Target, a bacterial methylated-DNA--protein-cysteine methyltransferase: MERVIIKTPLGNTLIEGDHLGVSSISTKNISEEISTKIPNVLAEAVKQLQEYFDGSRKKFTFPIHLKGTEFQKKVWKSLLEIPFGKTTSYLEQSKKIGNTKAIRAIASANGKNPLSIVVPCHRVIGSDGSLTGFASGLWRKKWLLEHESPSPQQKLF

Starting minibinder, 66 residues: DKIDEDFYKVLDEATIIYEAPMKNGFFINAQMPDGTLYPYFFDKNGRIIAAYREDADGNETELPVN

The site is a helical stretch of the target, L138 to H147, with the loop after it and nearby patches at K7 to P9 and K28/N29. The binder starts with F27, P39, F41 and Y52 on its strands around target W139, K142 and W143. Binder Y18 lies against target T8 and P9, while E54 and E60 supply polar contacts around W139. All structures and binding effects here are computed, and nothing has been measured. Each round is compared with the parent, the best design up to that point, and substitutions are always in the binder.

Round 1 makes K23→P and N29→S, and predicted affinity is higher. Loop residue K23 hydrogen-bonded to the backbone of target S149, whereas proline packs against target E146 and H147. On strand 2, S29 gives up asparagine's bond to the target P9 backbone, while binder L37 gains contact with W139. Proline may stiffen the loop in a useful shape, though the two effects cannot be separated. This becomes the parent.

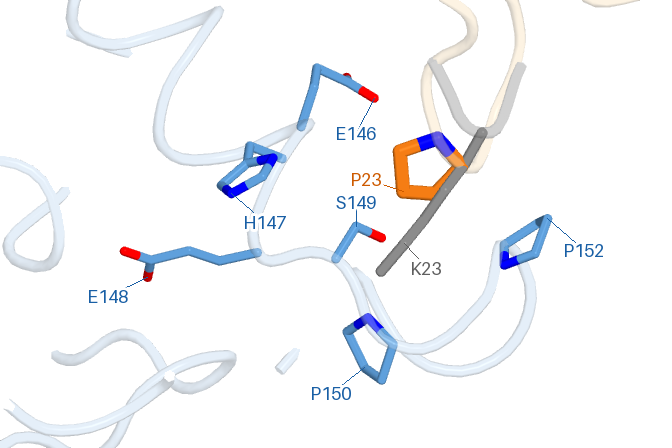
K23→P near target E146, H147 and S149, with the old side chain gray, the new one orange and target residues blue. Throughout, dashed lines are the polar contacts of just the one model drawn; the text follows the consensus of the predictions, so the two can differ.

Round 2, P23→R with F27→Y, is predicted to destabilize the complex strongly. Arginine trades proline's packing for hydrogen bonds to the target backbone at H147 and S149. On strand 2, tyrosine keeps target W143 and both packs against P9 and bonds to its backbone, but loses W139. The new bonds, which must compete with water, apparently do not repay the lost packing.

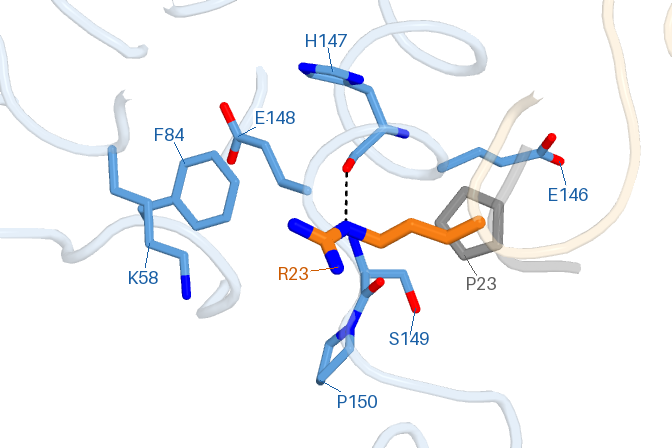
P23→R near target E146, H147 and S149.

In round 3, M22→L and N24→R are predicted to stabilize the complex. Leucine covers the same target residues as methionine, W143, E146 and H147, with a less flexible side chain. Further along the loop, arginine keeps asparagine's hydrogen bond to target S149, adds a salt bridge to E146 and packs against P152. Either change could account for the gain, and both are carried forward.

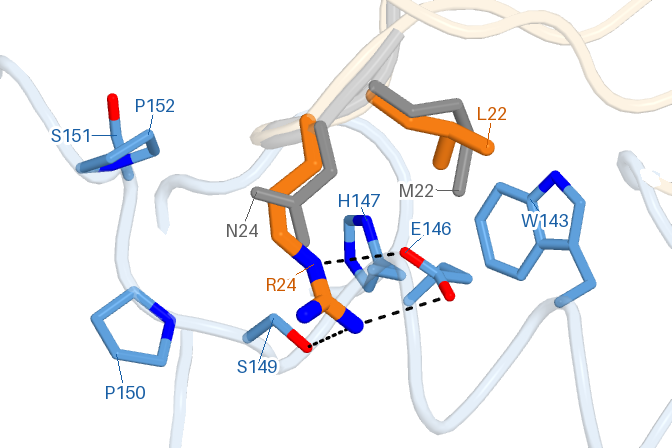
M22→L and N24→R beside target W143, E146, S149 and P152.

Round 4 combines Y18→F and E54→F, giving lower predicted affinity. Position 18 on strand 1 still rests on target T8 and P9. On strand 4, phenylalanine lies against target K28, S136 and W139, but cannot make glutamate's hydrogen bond to W139 or its salt bridge to R140. Binder G58 also loses its backbone bond to K28. These polar losses are the likelier cause.

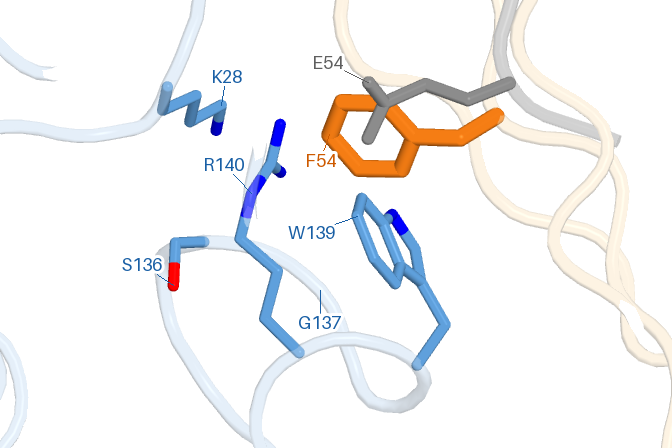
E54→F among target K28, S136, W139 and R140.

With L22→V and Y52→R in round 5, predicted affinity is much lower. The model cannot place the binder reliably, so the new contacts are unknown. Valine may be too short for leucine's spot on target W143. Arginine on strand 4 removes a ring that lay against target W139 and K142, and could bring positive charge close to that lysine.

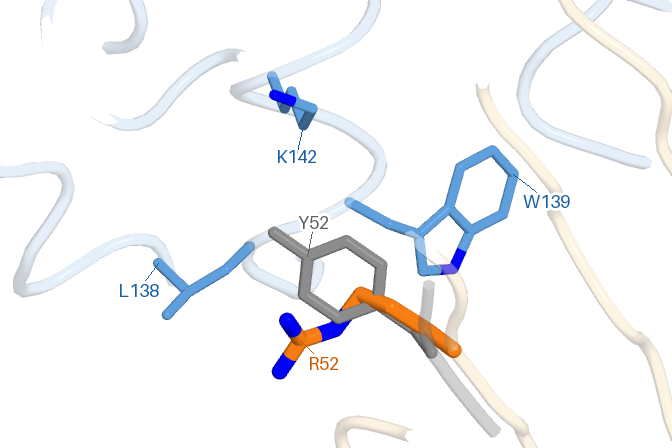
Y52→R with target L138, W139 and K142.

Round 6 brings A20→S on strand 1 and I49→T on strand 4, and the pair is predicted to stabilize the complex. Neither original residue had a lasting target contact. S20 now just grazes target W143, T49 still has no consistent contact, and binder E60 gains packing on W139. The contacts do not really explain the improvement. This is the new parent.

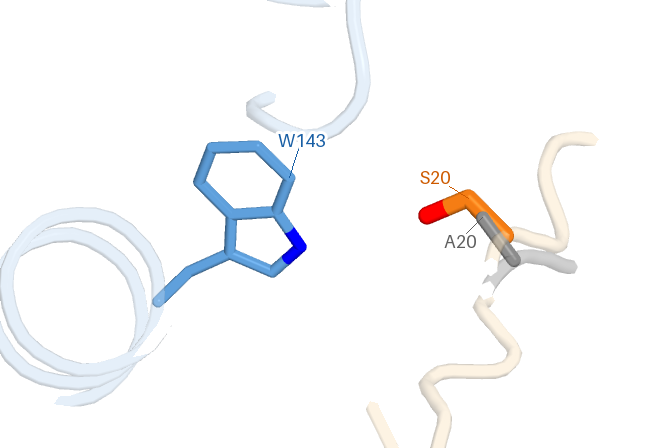
A20→S next to target W143.

Round 7 pairs F27→V with S29→R, and predicted affinity is far lower. Phenylalanine spanned target P9, W139 and W143, but valine reaches only W143. R29 bonds to the P9 backbone and leans on W139, where serine had no stable contact, yet binder I17 loses its backbone bond to target K7. Arginine seems a poor replacement for the coverage the ring gave.

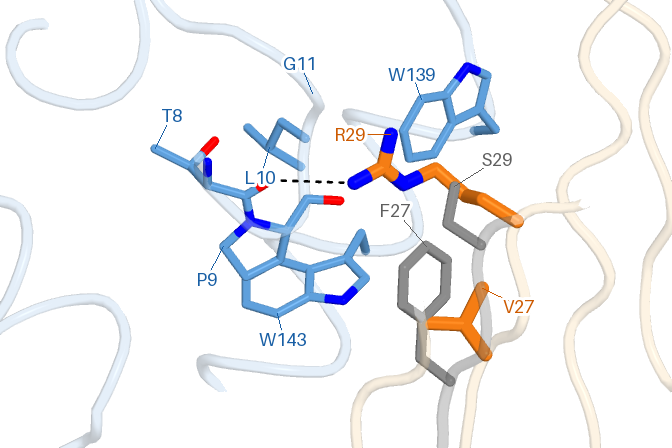
F27→V and S29→R near target P9, W139 and W143.

In round 8, V10→T and S29→R are predicted to destabilize the complex. Position 10, in the binder's helix, stays off the interface. R29 again reaches target P9 and W139, while the binder loses packing of F27 on P9, L37 on W139 and Y18 on K7. Arginine may crowd its neighbors, although an effect of threonine on the fold is also possible.

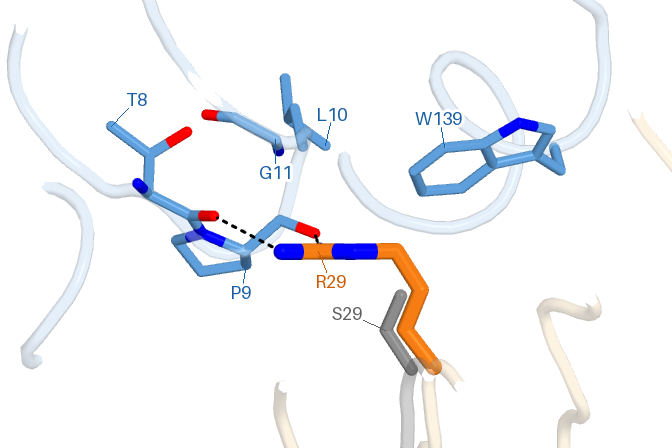
S29→R beside target P9 and W139.

Round 9 tries P23→N and P39→F, for a much lower predicted affinity. Asparagine bonds to the target backbone at H147 and S149 and lies against S149 and S151, giving up proline's packing on E146 and H147. On strand 3, F39 touches target W139 as proline did, but binder L37 loses that contact and F27 loses P9. The bulkier ring may disturb an already close fit.

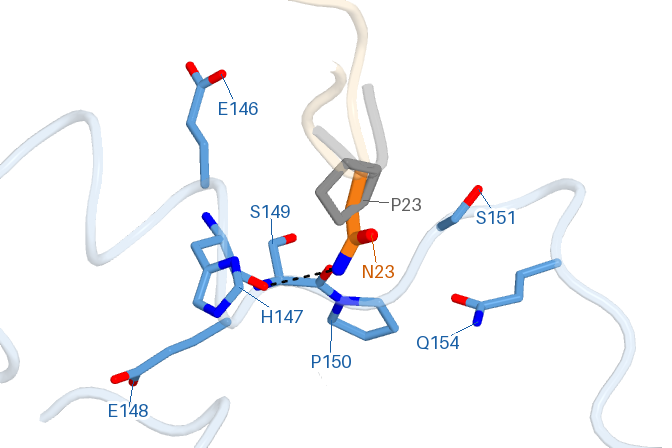
P23→N near target H147, S149 and S151.

Y18→F and F27→V together, in round 10, are predicted to destabilize the complex. F18 retains tyrosine's contacts with target K7, T8 and P9, whereas V27 again loses P9 and W139. Binder S20 now packs on P9 and W143 and hydrogen-bonds to the latter, evidently without making up the difference. The smaller side chain at 27 is the more plausible cause.

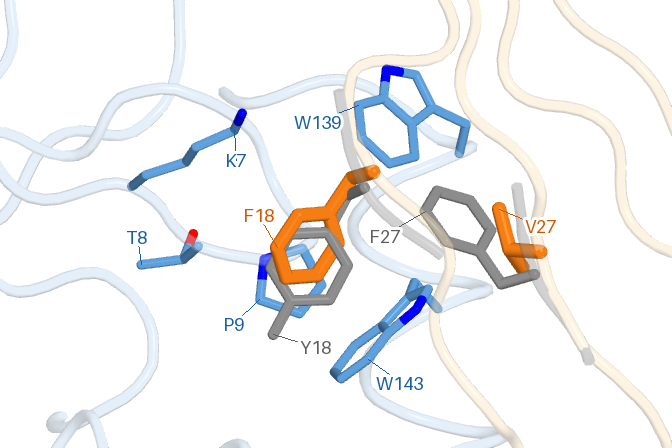
Y18→F and F27→V with target K7, T8, P9, W139 and W143.

For round 11, P39→S plus K44→E, predicted affinity is lower. Serine still touches target W139, and E44 brushes P152 from a loop position that had no regular contact. Elsewhere, binder E54 loses its hydrogen bond to W139, G58 its bond to N29, and F27 its packing on P9. Proline may help hold the strands in shape, though the charge reversal could also matter.

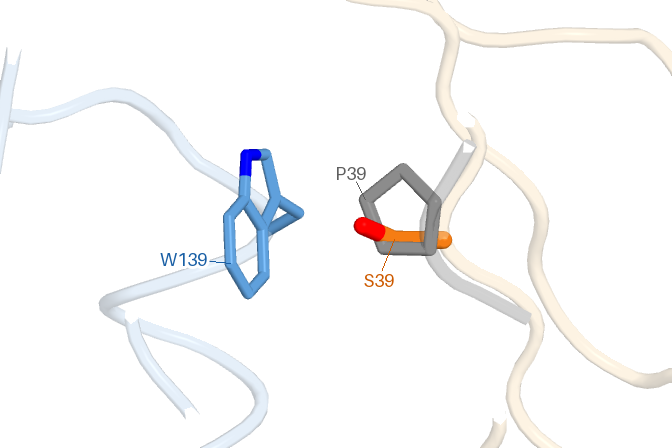
P39→S against target W139.

Round 12 substitutes P23→S and F27→R, which is predicted to destabilize the complex severely. Serine keeps none of proline's contacts, and arginine leaves target P9 and W139 to lie on W143 and H147. The binder settles in a different position, with Y18 moving from target K7 and T8 to W143. Removing two nonpolar contact points at once probably lets it slide.

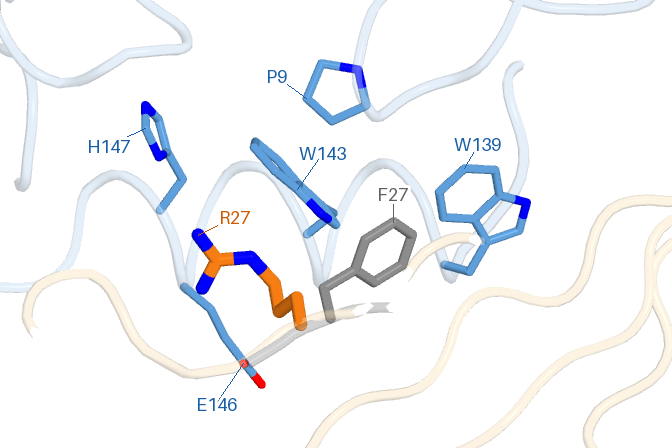
F27→R near target P9, W139, W143 and H147.

In round 13, F41→D and A50→R make predicted affinity far lower, with no dependable binding geometry to inspect. F41 on strand 3 had covered target W139, K142 and W143, and A50 on strand 4 sat against K142. Aspartate would be costly to bury against tryptophans, while arginine would add bulk and like charge beside the lysine. Either could disrupt the interface.

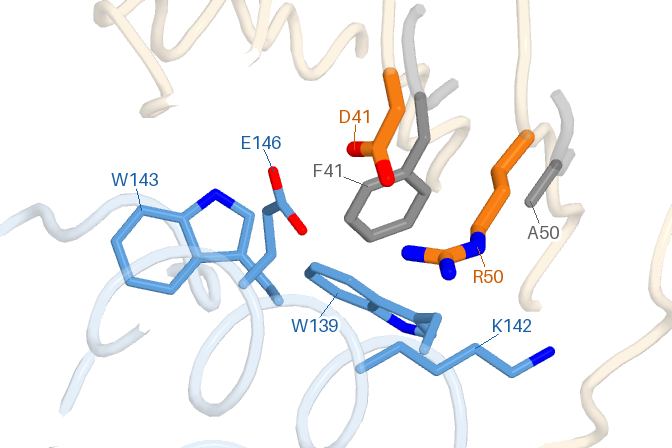
F41→D and A50→R with target W139, K142 and W143.

Round 14, L22→M with E60→L, is predicted to destabilize the complex greatly. Methionine touches the same target residues as leucine, though neighboring P23 loses E146 and H147. On strand 5, L60 still packs on target G137 and W139 but lacks glutamate's hydrogen bonds to the backbone of L138 and W139. Binder E54's bond to W139 goes too. A carboxylate suits the exposed backbone NH groups at the start of a helix, so losing E60 is probably costly.

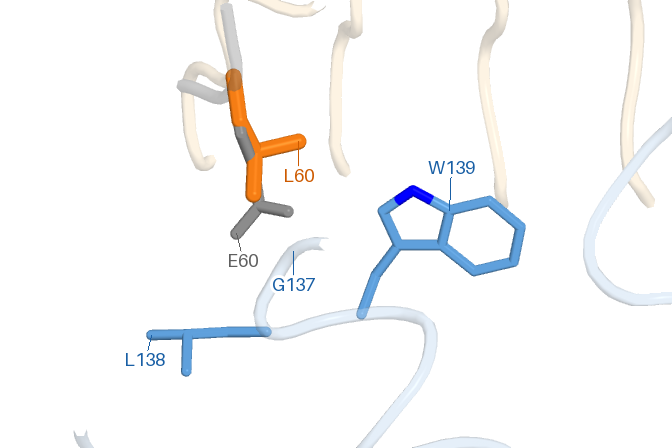
E60→L at target G137, L138 and W139.

Round 15 makes P23→Q and R24→S, and predicted affinity is lower. Glutamine only skims target E146, S149 and P150, where proline packed on E146, H147 and S149. In this parent R24 merely grazes S149, and serine replaces that with a hydrogen bond to E146. The new bond seems not to offset the looser loop packing.

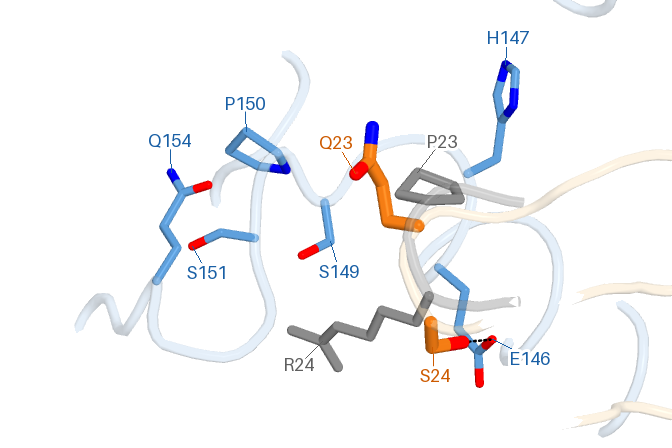
P23→Q and R24→S near target E146, S149 and P150.

In round 16, P23→K and R24→N restore the starting residues and are predicted to destabilize the complex sharply. Lysine bonds to the target H147 backbone and touches S149, but loses proline's packing on E146 and H147. N24 makes only a glancing contact with target P152, in place of arginine's with S149. This supports the P23/R24 pair without separating their contributions.

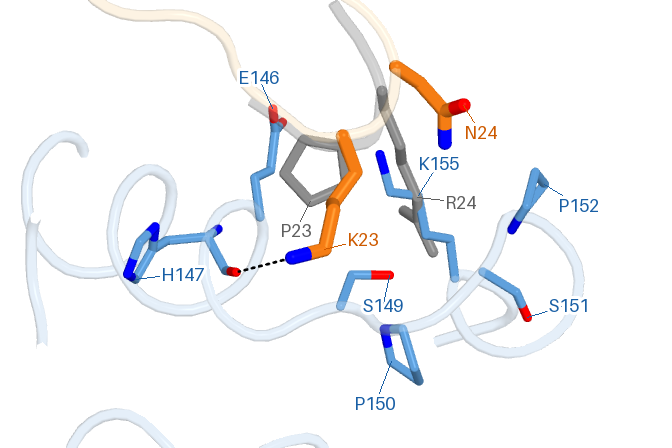
P23→K and R24→N near target H147, S149 and P152.

The best design overall comes from round 6 and carries A20→S, M22→L, K23→P, N24→R, N29→S and I49→T. Its predicted affinity is much higher than the start's, and its interface is modelled with confidence.

Final sequence: DKIDEDFYKVLDEATIIYESPLPRGFFISAQMPDGTLYPYFFDKNGRITAAYREDADGNETELPVN

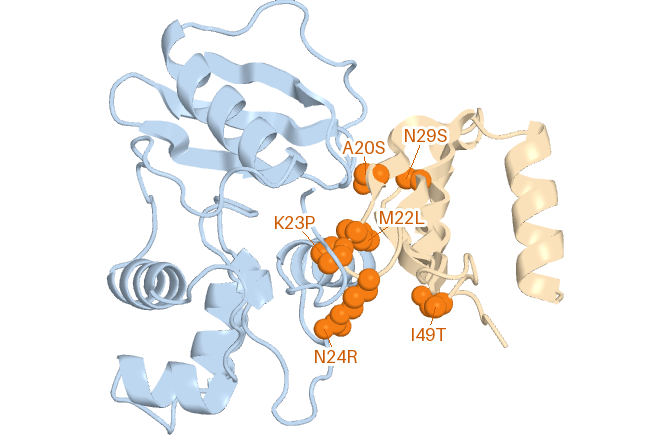
The final complex, with the target pale blue, the binder pale orange and side chains that differ from the start as orange spheres.

Every round changes two residues, so preferences at single positions are inferences. The predictions favor nonpolar cover for target W139, K142 and W143: aromatic rings at binder 27, 41 and 52, supported by L37, P39 and a small A50. Phenylalanine at 27 also reaches target P9, beside the patch where binder Y18 packs and I17 bonds to the K7 backbone. Against target E146 and H147, they favor leucine at 22 and proline at 23, with arginine alongside at 24, although its salt bridge does not persist in the final model.

The polar edge appears to need glutamate at binder 54 for target W139 and R140, and at 60 for the L138/W139 backbone, with the G58 backbone bonding to K28 and N29. The predictions argue against making those glutamates hydrophobic, shrinking F27, putting charge into the aromatic patch or placing arginine at 29. They also disfavor trading P23 for a polar side chain, even one that adds hydrogen bonds.